# Minibinder substitutions against a DUF4258 domain-containing protein

The target was the DUF4258 domain-containing protein of Vogesella sp. EB.

Target sequence: MIISSPHALANHPLVPHAWQRMQQRGIPPELVEQVLRYGRVIYARGLQFRVIGRKEVDFFASRGINLRAAEGVHVLVQADGSVLTTYRNHNLRAIRPCKRKHAMHH

Starting binder sequence: SERERRFFRLYIRWAELVNAGQMKSPEATSLFEQMDDIDGDGELFLRALRDPRRFGVGSRFYREMNAQ

Predicted complex (target, then binder):
Amino acid sequence: MIISSPHALANHPLVPHAWQRMQQRGIPPELVEQVLRYGRVIYARGLQFRVIGRKEVDFFASRGINLRAAEGVHVLVQADGSVLTTYRNHNLRAIRPCKRKHAMHH
Amino acid sequence: SERERRFFRLYIRWAELVNAGQMKSPEATSLFEQMDDIDGDGELFLRALRDPRRFGVGSRFYREMNAQ
Repeated sequence: MIISSPHALANHPLVPHAWQRMQQRGIPPELVEQVLRYGRVIYARGLQFRVIGRKEVDFFASRGINLRAAEGVHVLVQADGSVLTTYRNHNLRAIRPCKRKHAMHH
Repeated sequence: SERERRFFRLYIRWAELVNAGQMKSPEATSLFEQMDDIDGDGELFLRALRDPRRFGVGSRFYREMNAQ
């Protein structure tokens, strides 16, 4: 099994379907990596939805990290760490968390 | 729409398999890929996830889909 990714995606290998959708949807691997690294995480039905929204773009811009190109990109990660798919959707209100704990940490 | 109805029928079956611990089965994988092909921006998938009462087994939406 070839596990290597073109970038620092070794911890989250893309299944063949995800590679096809990334190409078809015009989402370069660099953006997928940014979402995996800096995106907020929403758990639903045993999946992780990693998403970069406006808050992430603004927060990381103040730290010198430009995430504007990744705004709206979603990366769906299953329990074994692999990426099932990726897509763009700028309507982030549709992904409001079903439950939120006071789990903010420093 | 017919596209949305097709998506949600696939989603209901996929969700049943997920609840049964069969997310990685060939059937669940095929269902997910079909759903993802229909729903290129993830809008329908996220809508279904936000409303499990409406899109789960025994839901009103499920009954309406089966009545057609």

All structures and binding outcomes here were predicted from models of the binder with its target, and none was measured.

1. The first candidate carried p.Glu33Ser/p.Asp37Asn/p.Arg50His. The binder's Glu33 had rested on target His17, Asp37 had formed a salt bridge with target Arg21, and Arg50 had touched target Ala94. Computed binding went down from the starting level, and no reliable pose emerged. Removing acids near a target arginine may have contributed.

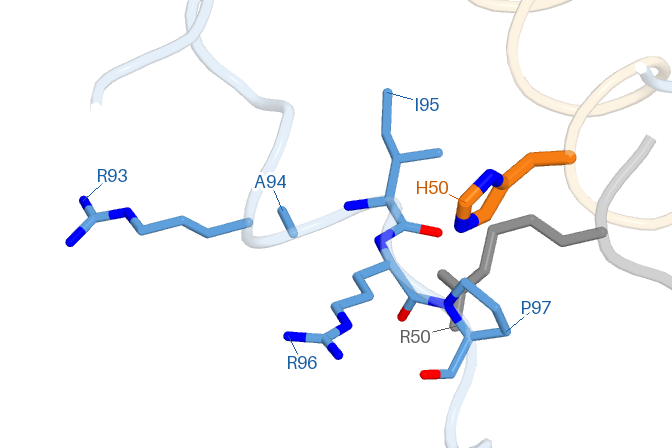
p.Arg50His near target Ala94, Ile95 and Arg96, with the old side chain gray, the new one orange and target residues blue. Each close-up shows one of several predicted models, with close polar atoms joined by dashes; some don't hold up in repeat predictions, and the text doesn't count them.

2. In p.Phe32Gln/p.Glu43Gln, the old phenylalanine had packed against target Leu84 and Thr85, while the glutamate had hydrogen-bonded to target Asn89 and Asn91. The modelled interaction got much weaker, leaving the binder's placement uncertain. A polar amide possibly suited the leucine surface poorly, though neither substitution was tested alone.

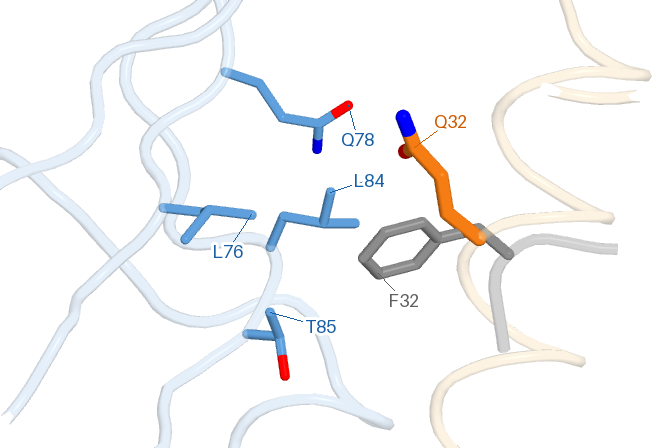
p.Phe32Gln with target Leu76, Gln78, Leu84 and Thr85.

3. Next, p.Glu33Gln/p.Glu43Met replaced the glutamates that met target His17 and the target's Asn89 and Asn91. This candidate came out behind in the prediction, without a dependable pose. Methionine could not reproduce glutamate's hydrogen bonds, and lost negative charge may also have mattered.

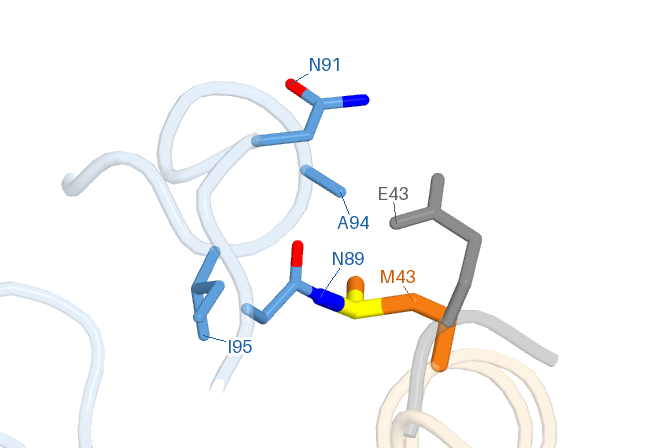
p.Glu43Met with target Asn89, Asn91, Ala94 and Ile95.

4. p.Glu33Arg/p.Leu46Pro/p.Arg50Glu altered the residues touching target His17 and Ala94, along with Leu46, which lay against target Phe49, Ala94 and Ile95. The predicted effect was strongly negative, and the pose was unresolved. Proline may have disrupted the binder's third helix, but the charge reversals were also suspects.

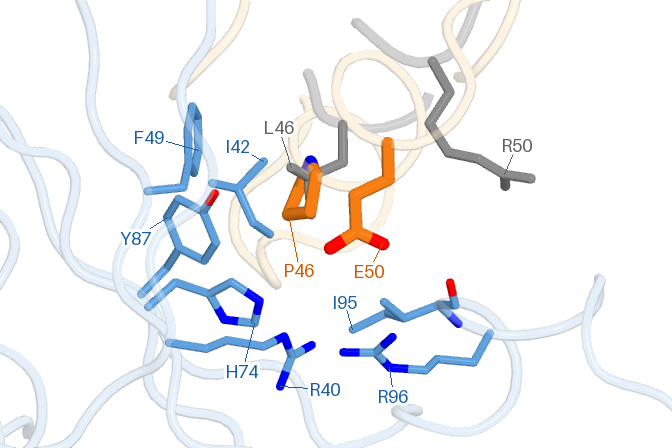
p.Leu46Pro/p.Arg50Glu near target Phe49, Tyr87, Ile95 and Arg96.

5. On its own, p.Leu46Tyr exchanged that same leucine beside target Phe49, Ala94 and Ile95. Computed binding stayed about level, so the starting binder remained the working design. Tyrosine kept the packing and added a hydrogen bond to target His74, while binder Glu43 lost its bond to target Asn89. Gain and loss may have cancelled.

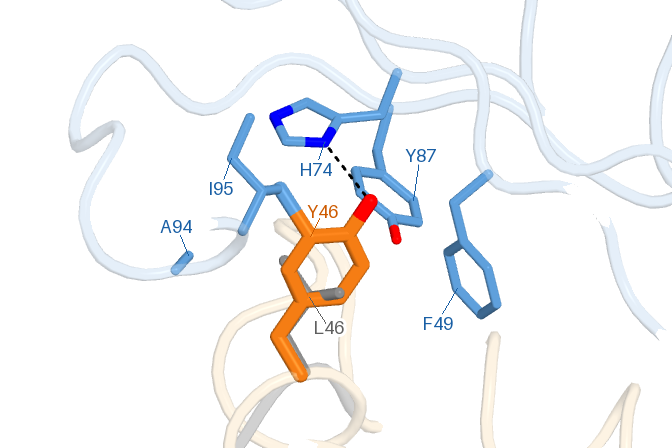
p.Leu46Tyr with target Phe49, His74, Ala94 and Ile95.

6. p.Lys24Arg/p.Phe32Val/p.Arg50His changed a lysine paired with target Asp80, the phenylalanine on target Leu84 and Thr85, and the arginine on target Ala94. Together they were predicted to diminish binding, and no convincing pose was found. Valine may have been too short and, being beta-branched, a poor fit for the second helix.

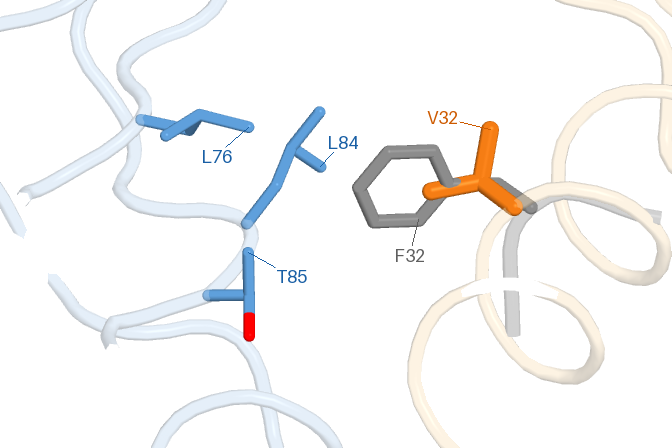
p.Phe32Val, overlaid on the earlier pose, with target Leu76, Leu84 and Thr85.

7. With p.Glu33Arg/p.Asp37Ala, the candidate changed the second-helix acids facing target His17 and Arg21. The modelled interaction got weaker, and the binder could not be placed with confidence. Removing a salt-bridging acid while adding positive charge near a target arginine was a plausible cause.

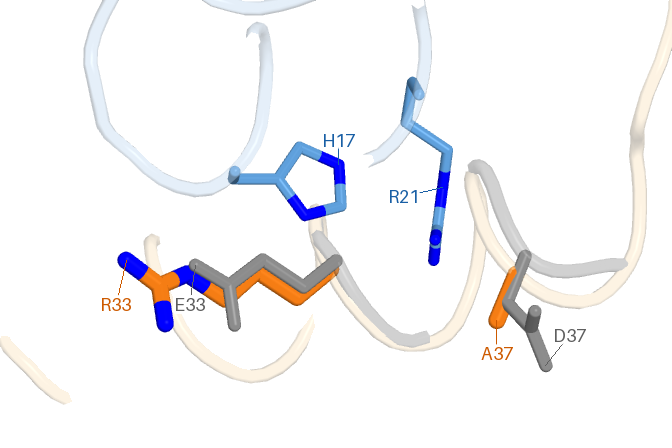
p.Glu33Arg/p.Asp37Ala with target His17 and Arg21.

8. The single substitution p.Phe32Leu replaced the ring lying on target Leu84 and Thr85. Computed binding went up sharply, and this became the working design. Leu32 packed on target Leu47 and Leu84, suggesting that an aliphatic side chain fitted these strand residues better. Binder Lys24 traded its salt bridge with target Asp80 for packing on Ala79. Binder Arg50 gained a hydrogen bond to the target's Arg96 backbone, and binder Tyr11 lost one to target Arg45.

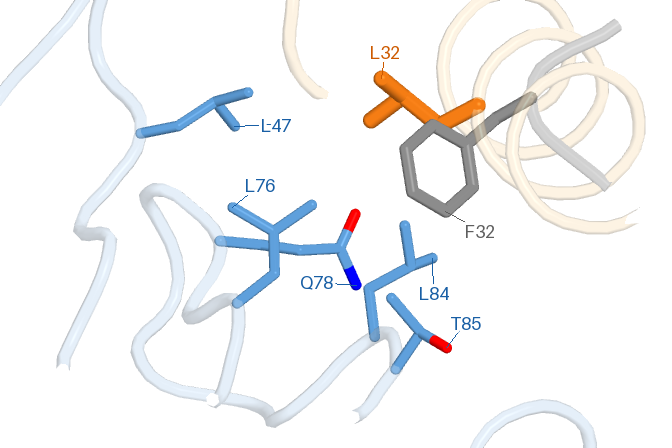
p.Phe32Leu with target Leu47, Leu76, Leu84 and Thr85.

9. p.Leu49Met changed a third-helix leucine nestled against target Ala44, Arg45 and Phe49. It came out far behind the working design in the prediction. Methionine kept those partners, but binder Leu46 lost target Ala94 and Ile95, and binder Arg50 lost its bond to target Arg96. The longer, unbranched chain may have seated the helix less well.

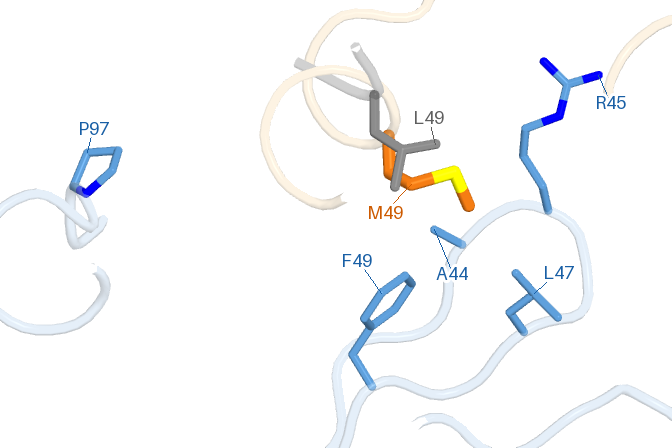
p.Leu49Met with target Ala44, Arg45, Leu47 and Phe49.

10. Before p.Asn19Asp/p.Glu33Asn/p.Leu46Val, Asn19 had hydrogen-bonded to target Arg45, Glu33 had touched target His17, and Leu46 had packed on target Ala94 and Ile95. The combination was predicted to diminish binding greatly and gave no trustworthy pose. Valine's shorter reach was one possible reason among several.

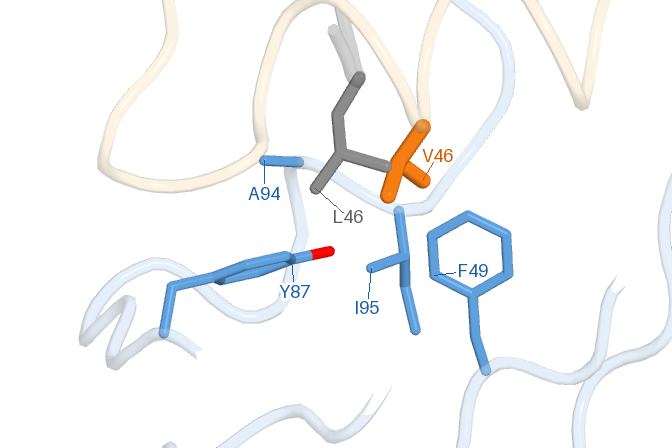
p.Leu46Val with target Phe49, Tyr87, Ala94 and Ile95.

11. The next candidate was p.Asp41Asn/p.Phe45Val/p.Tyr62Leu. Asp41 had made a backbone hydrogen bond with target Asn89, Phe45 had covered target Leu47 and Phe49, and Tyr62 had no consistent partner. The modelled interaction got stronger, and all three substitutions entered the working design. Asn41 kept the bond and also packed on Asn89, Val45 touched only Phe49, and Leu62 still lacked steady contact. Other contacts with target His17, Ala94 and Arg96 were lost, so the interface did not readily explain the gain or credit any one substitution.

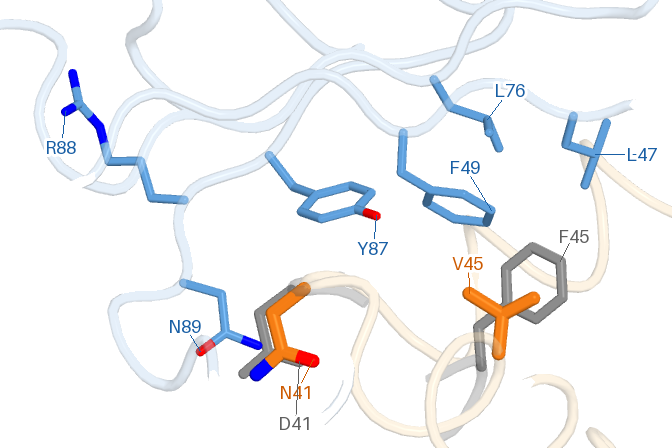
p.Asp41Asn/p.Phe45Val with target Leu47, Phe49 and Asn89.

12. In p.Gly40Pro/p.Leu49Val/p.Pro52Ala, the glycine had only grazed target Arg25 and Tyr87, the leucine had packed on target Ala44, Arg45 and Phe49, and the proline had no lasting contact. Computed binding fell steeply, with no settled pose. Altered loop geometry or poorer filling by valine could have been responsible.

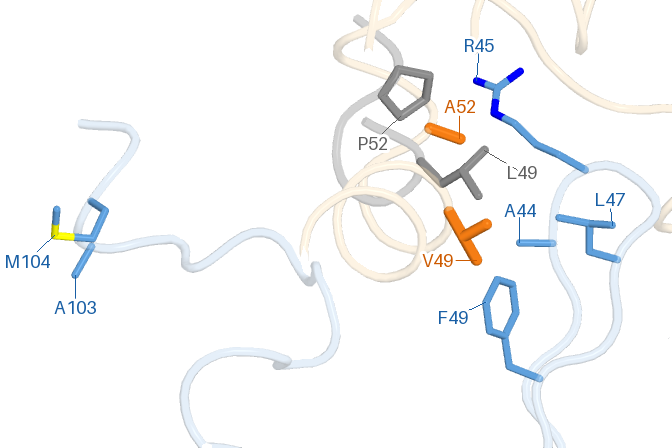
p.Leu49Val/p.Pro52Ala near target Ala44, Arg45, Leu47 and Phe49.

13. p.Lys24Arg/p.Asp51Gln changed two loop residues, a lysine resting on target Ala79 and an aspartate without a steady partner. The predicted effect was roughly neutral, and the working design stood. Arg24 hydrogen-bonded to the Ala79 backbone and packed on target Ala79 and Asp80, while Gln51 made no stable contact. Either long basic residue seemed acceptable at position 24.

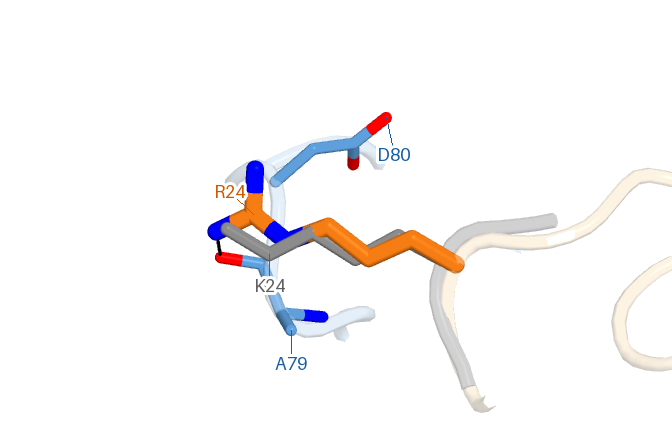
p.Lys24Arg with target Ala79 and Asp80.

14. p.Leu32Ala/p.Asn41Ser shortened the residue on target Leu47 and Leu84 and the one on target Asn89. The modelled interaction became far weaker, and the pose was indeterminate. Alanine probably left the leucine patch underfilled, although the serine's share was unknown.

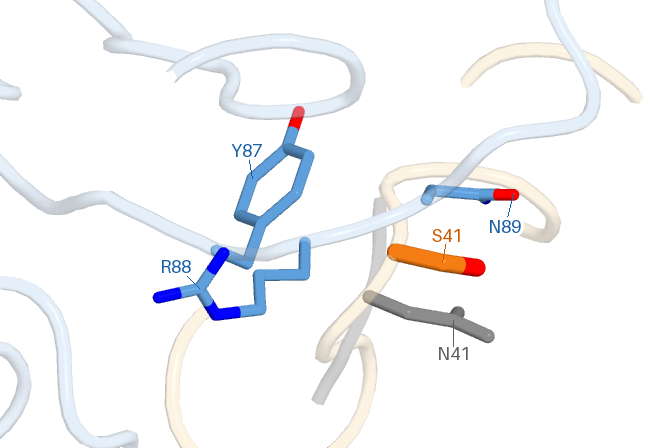
p.Asn41Ser, overlaid on the earlier pose, with target Tyr87, Arg88 and Asn89.

15. p.Val18Glu/p.Val45Glu replaced one valine that brushed target Arg45 and another that packed on target Phe49. The predicted effect was heavily negative. The binder took a different pose, with Glu18 against target Gln78 and Ala79. Glu45 hydrogen-bonded to target His17 and Thr85 and formed salt bridges with target Arg21 and Arg25. A charge may have been unwelcome beside Phe49, and the new polar contacts apparently did not compensate.

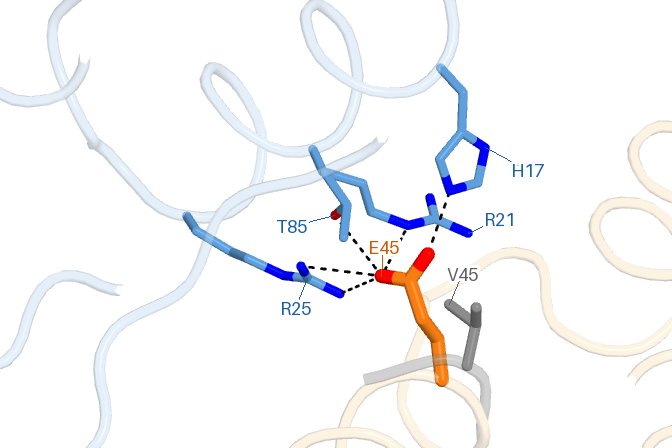
p.Val45Glu, with the old binder overlaid on the new pose, near target His17, Arg21, Arg25 and Thr85.

16. p.Leu32Arg/p.Glu33Asp/p.Asp36Glu involved the leucine on target Leu47 and Leu84, the glutamate on target His17, and an aspartate that hydrogen-bonded to target His17 and Thr85 and paired with Arg25. In the prediction it came out far behind, with no credible pose. Arginine likely suited the hydrophobic patch badly, and changing the acids' lengths may have upset their contacts.

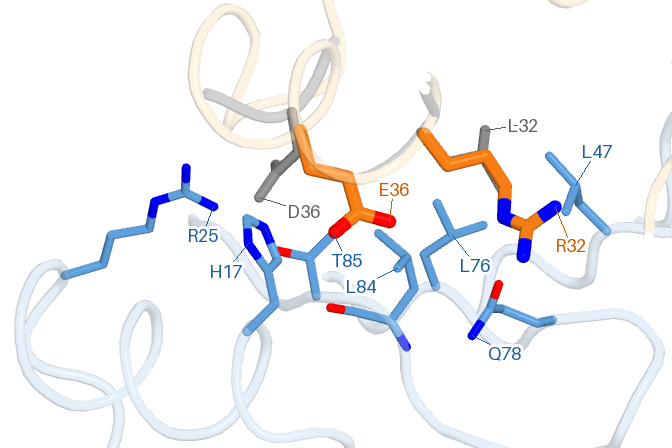
p.Asp36Glu/p.Leu32Arg, overlaid on the earlier pose, with target His17, Arg25, Leu47, Leu84 and Thr85.

17. p.Gly40Glu replaced the loop glycine that skimmed target Arg25 and Tyr87. Computed binding went down. The pose shifted, yet Glu40 made only glancing contact with target Arg21, Arg25 and Tyr87. Binder Asp36 gained packing on target His17 and bonds to Arg21, including a salt bridge, but binder Leu46 left target Phe49. That lost packing may have outweighed the gains.

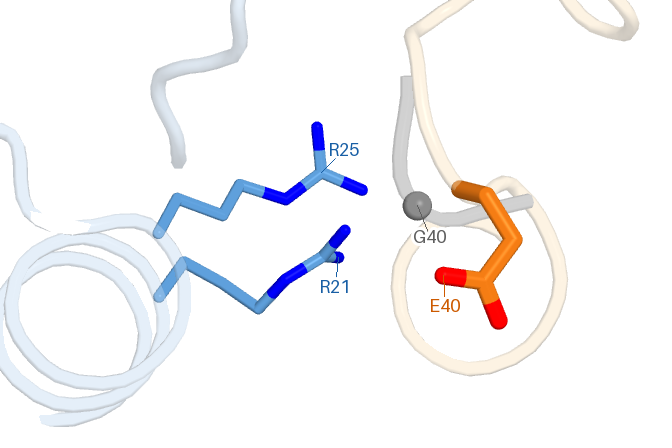
p.Gly40Glu with target Arg21 and Arg25.

18. p.Ser59Asp changed a fourth-helix serine that had no regular contact with the target. It was predicted to diminish binding severely, and no reliable pose remained. The contacts offered no explanation, though an effect on the binder's own fold was possible.

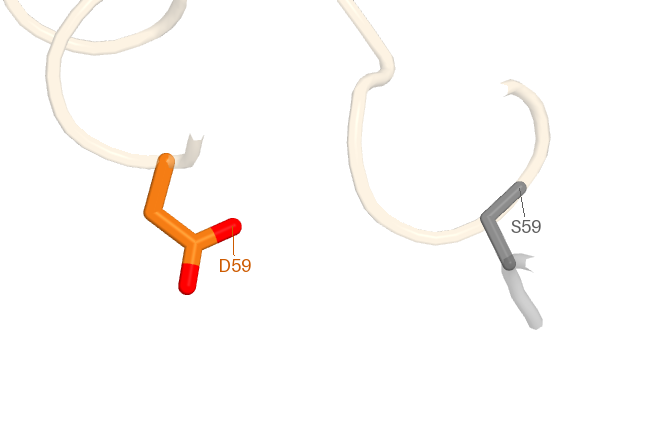
p.Ser59Asp, overlaid on the earlier pose, with no target residue close enough to draw.

19. p.Ile12Ala/p.Gly40Glu combined a substitution at a first-helix isoleucine lacking steady target contact with one at the glycine near target Arg25 and Tyr87. The pair was predicted to boost binding and became the working design. Ala12 had no steady partner either, and Glu40 just grazed Arg25. In a shifted pose, binder Asp36 again gained target His17 and Arg21 but lost its backbone bond with Arg25, and binder Trp14 and Asn19 released target Arg45. Since p.Gly40Glu alone had fallen behind, p.Ile12Ala apparently made the difference, perhaps indirectly through the binder's own packing.

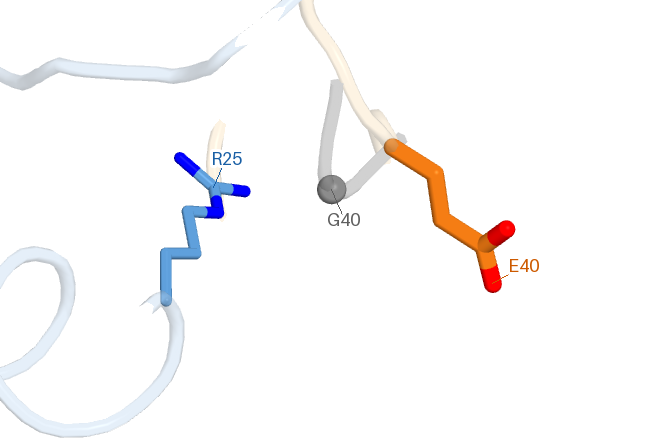
p.Gly40Glu with target Arg25.

The best design overall was candidate 19, carrying p.Ile12Ala/p.Phe32Leu/p.Gly40Glu/p.Asp41Asn/p.Phe45Val/p.Tyr62Leu. It came out far ahead of the starting binder in the prediction, with a confidently modelled interface.

Final binder sequence: SERERRFFRLYARWAELVNAGQMKSPEATSLLEQMDDIDENGELVLRALRDPRRFGVGSRFLREMNAQ

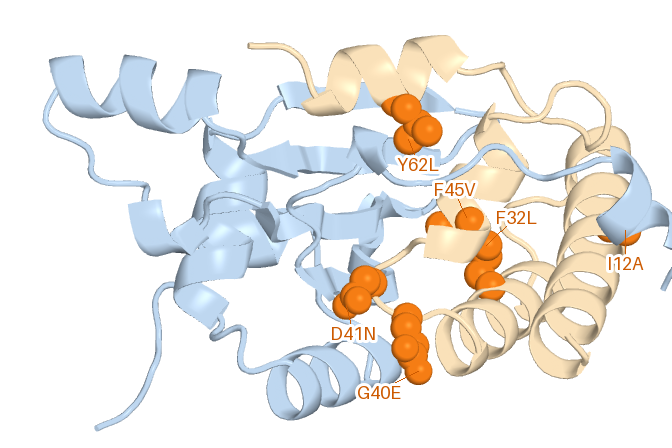
The final complex, with the target pale blue, the binder pale orange and side chains that differ from the start as orange spheres.

The predictions favored well-fitted hydrophobic side chains on the target's strands. The clearest preferences were leucine at binder position 32, against target Leu47 and Leu84, and leucine at 49, against target Ala44, Arg45 and Phe49. Position 46, on target Phe49 and Ile95, accepted leucine or tyrosine. In the final model, binder Phe55, Val57, Phe61 and Met65 extended the packing across target Ile42, Ala44, Arg45 and Phe49, although none was varied.

On the polar side, the predictions favored keeping binder Glu33, Asp36 and Asp37 opposite target His17 and Arg21, and were compatible with Asn41 beside target Asn89. This evidence came from combined substitutions and was less certain.

They argued against methionine at binder position 49 and aspartate at 59 and, more tentatively, against short or polar residues at 32, an acid at 45 and proline in the third helix. Extra hydrogen bonds or salt bridges did not by themselves raise computed binding, especially when hydrophobic packing was lost.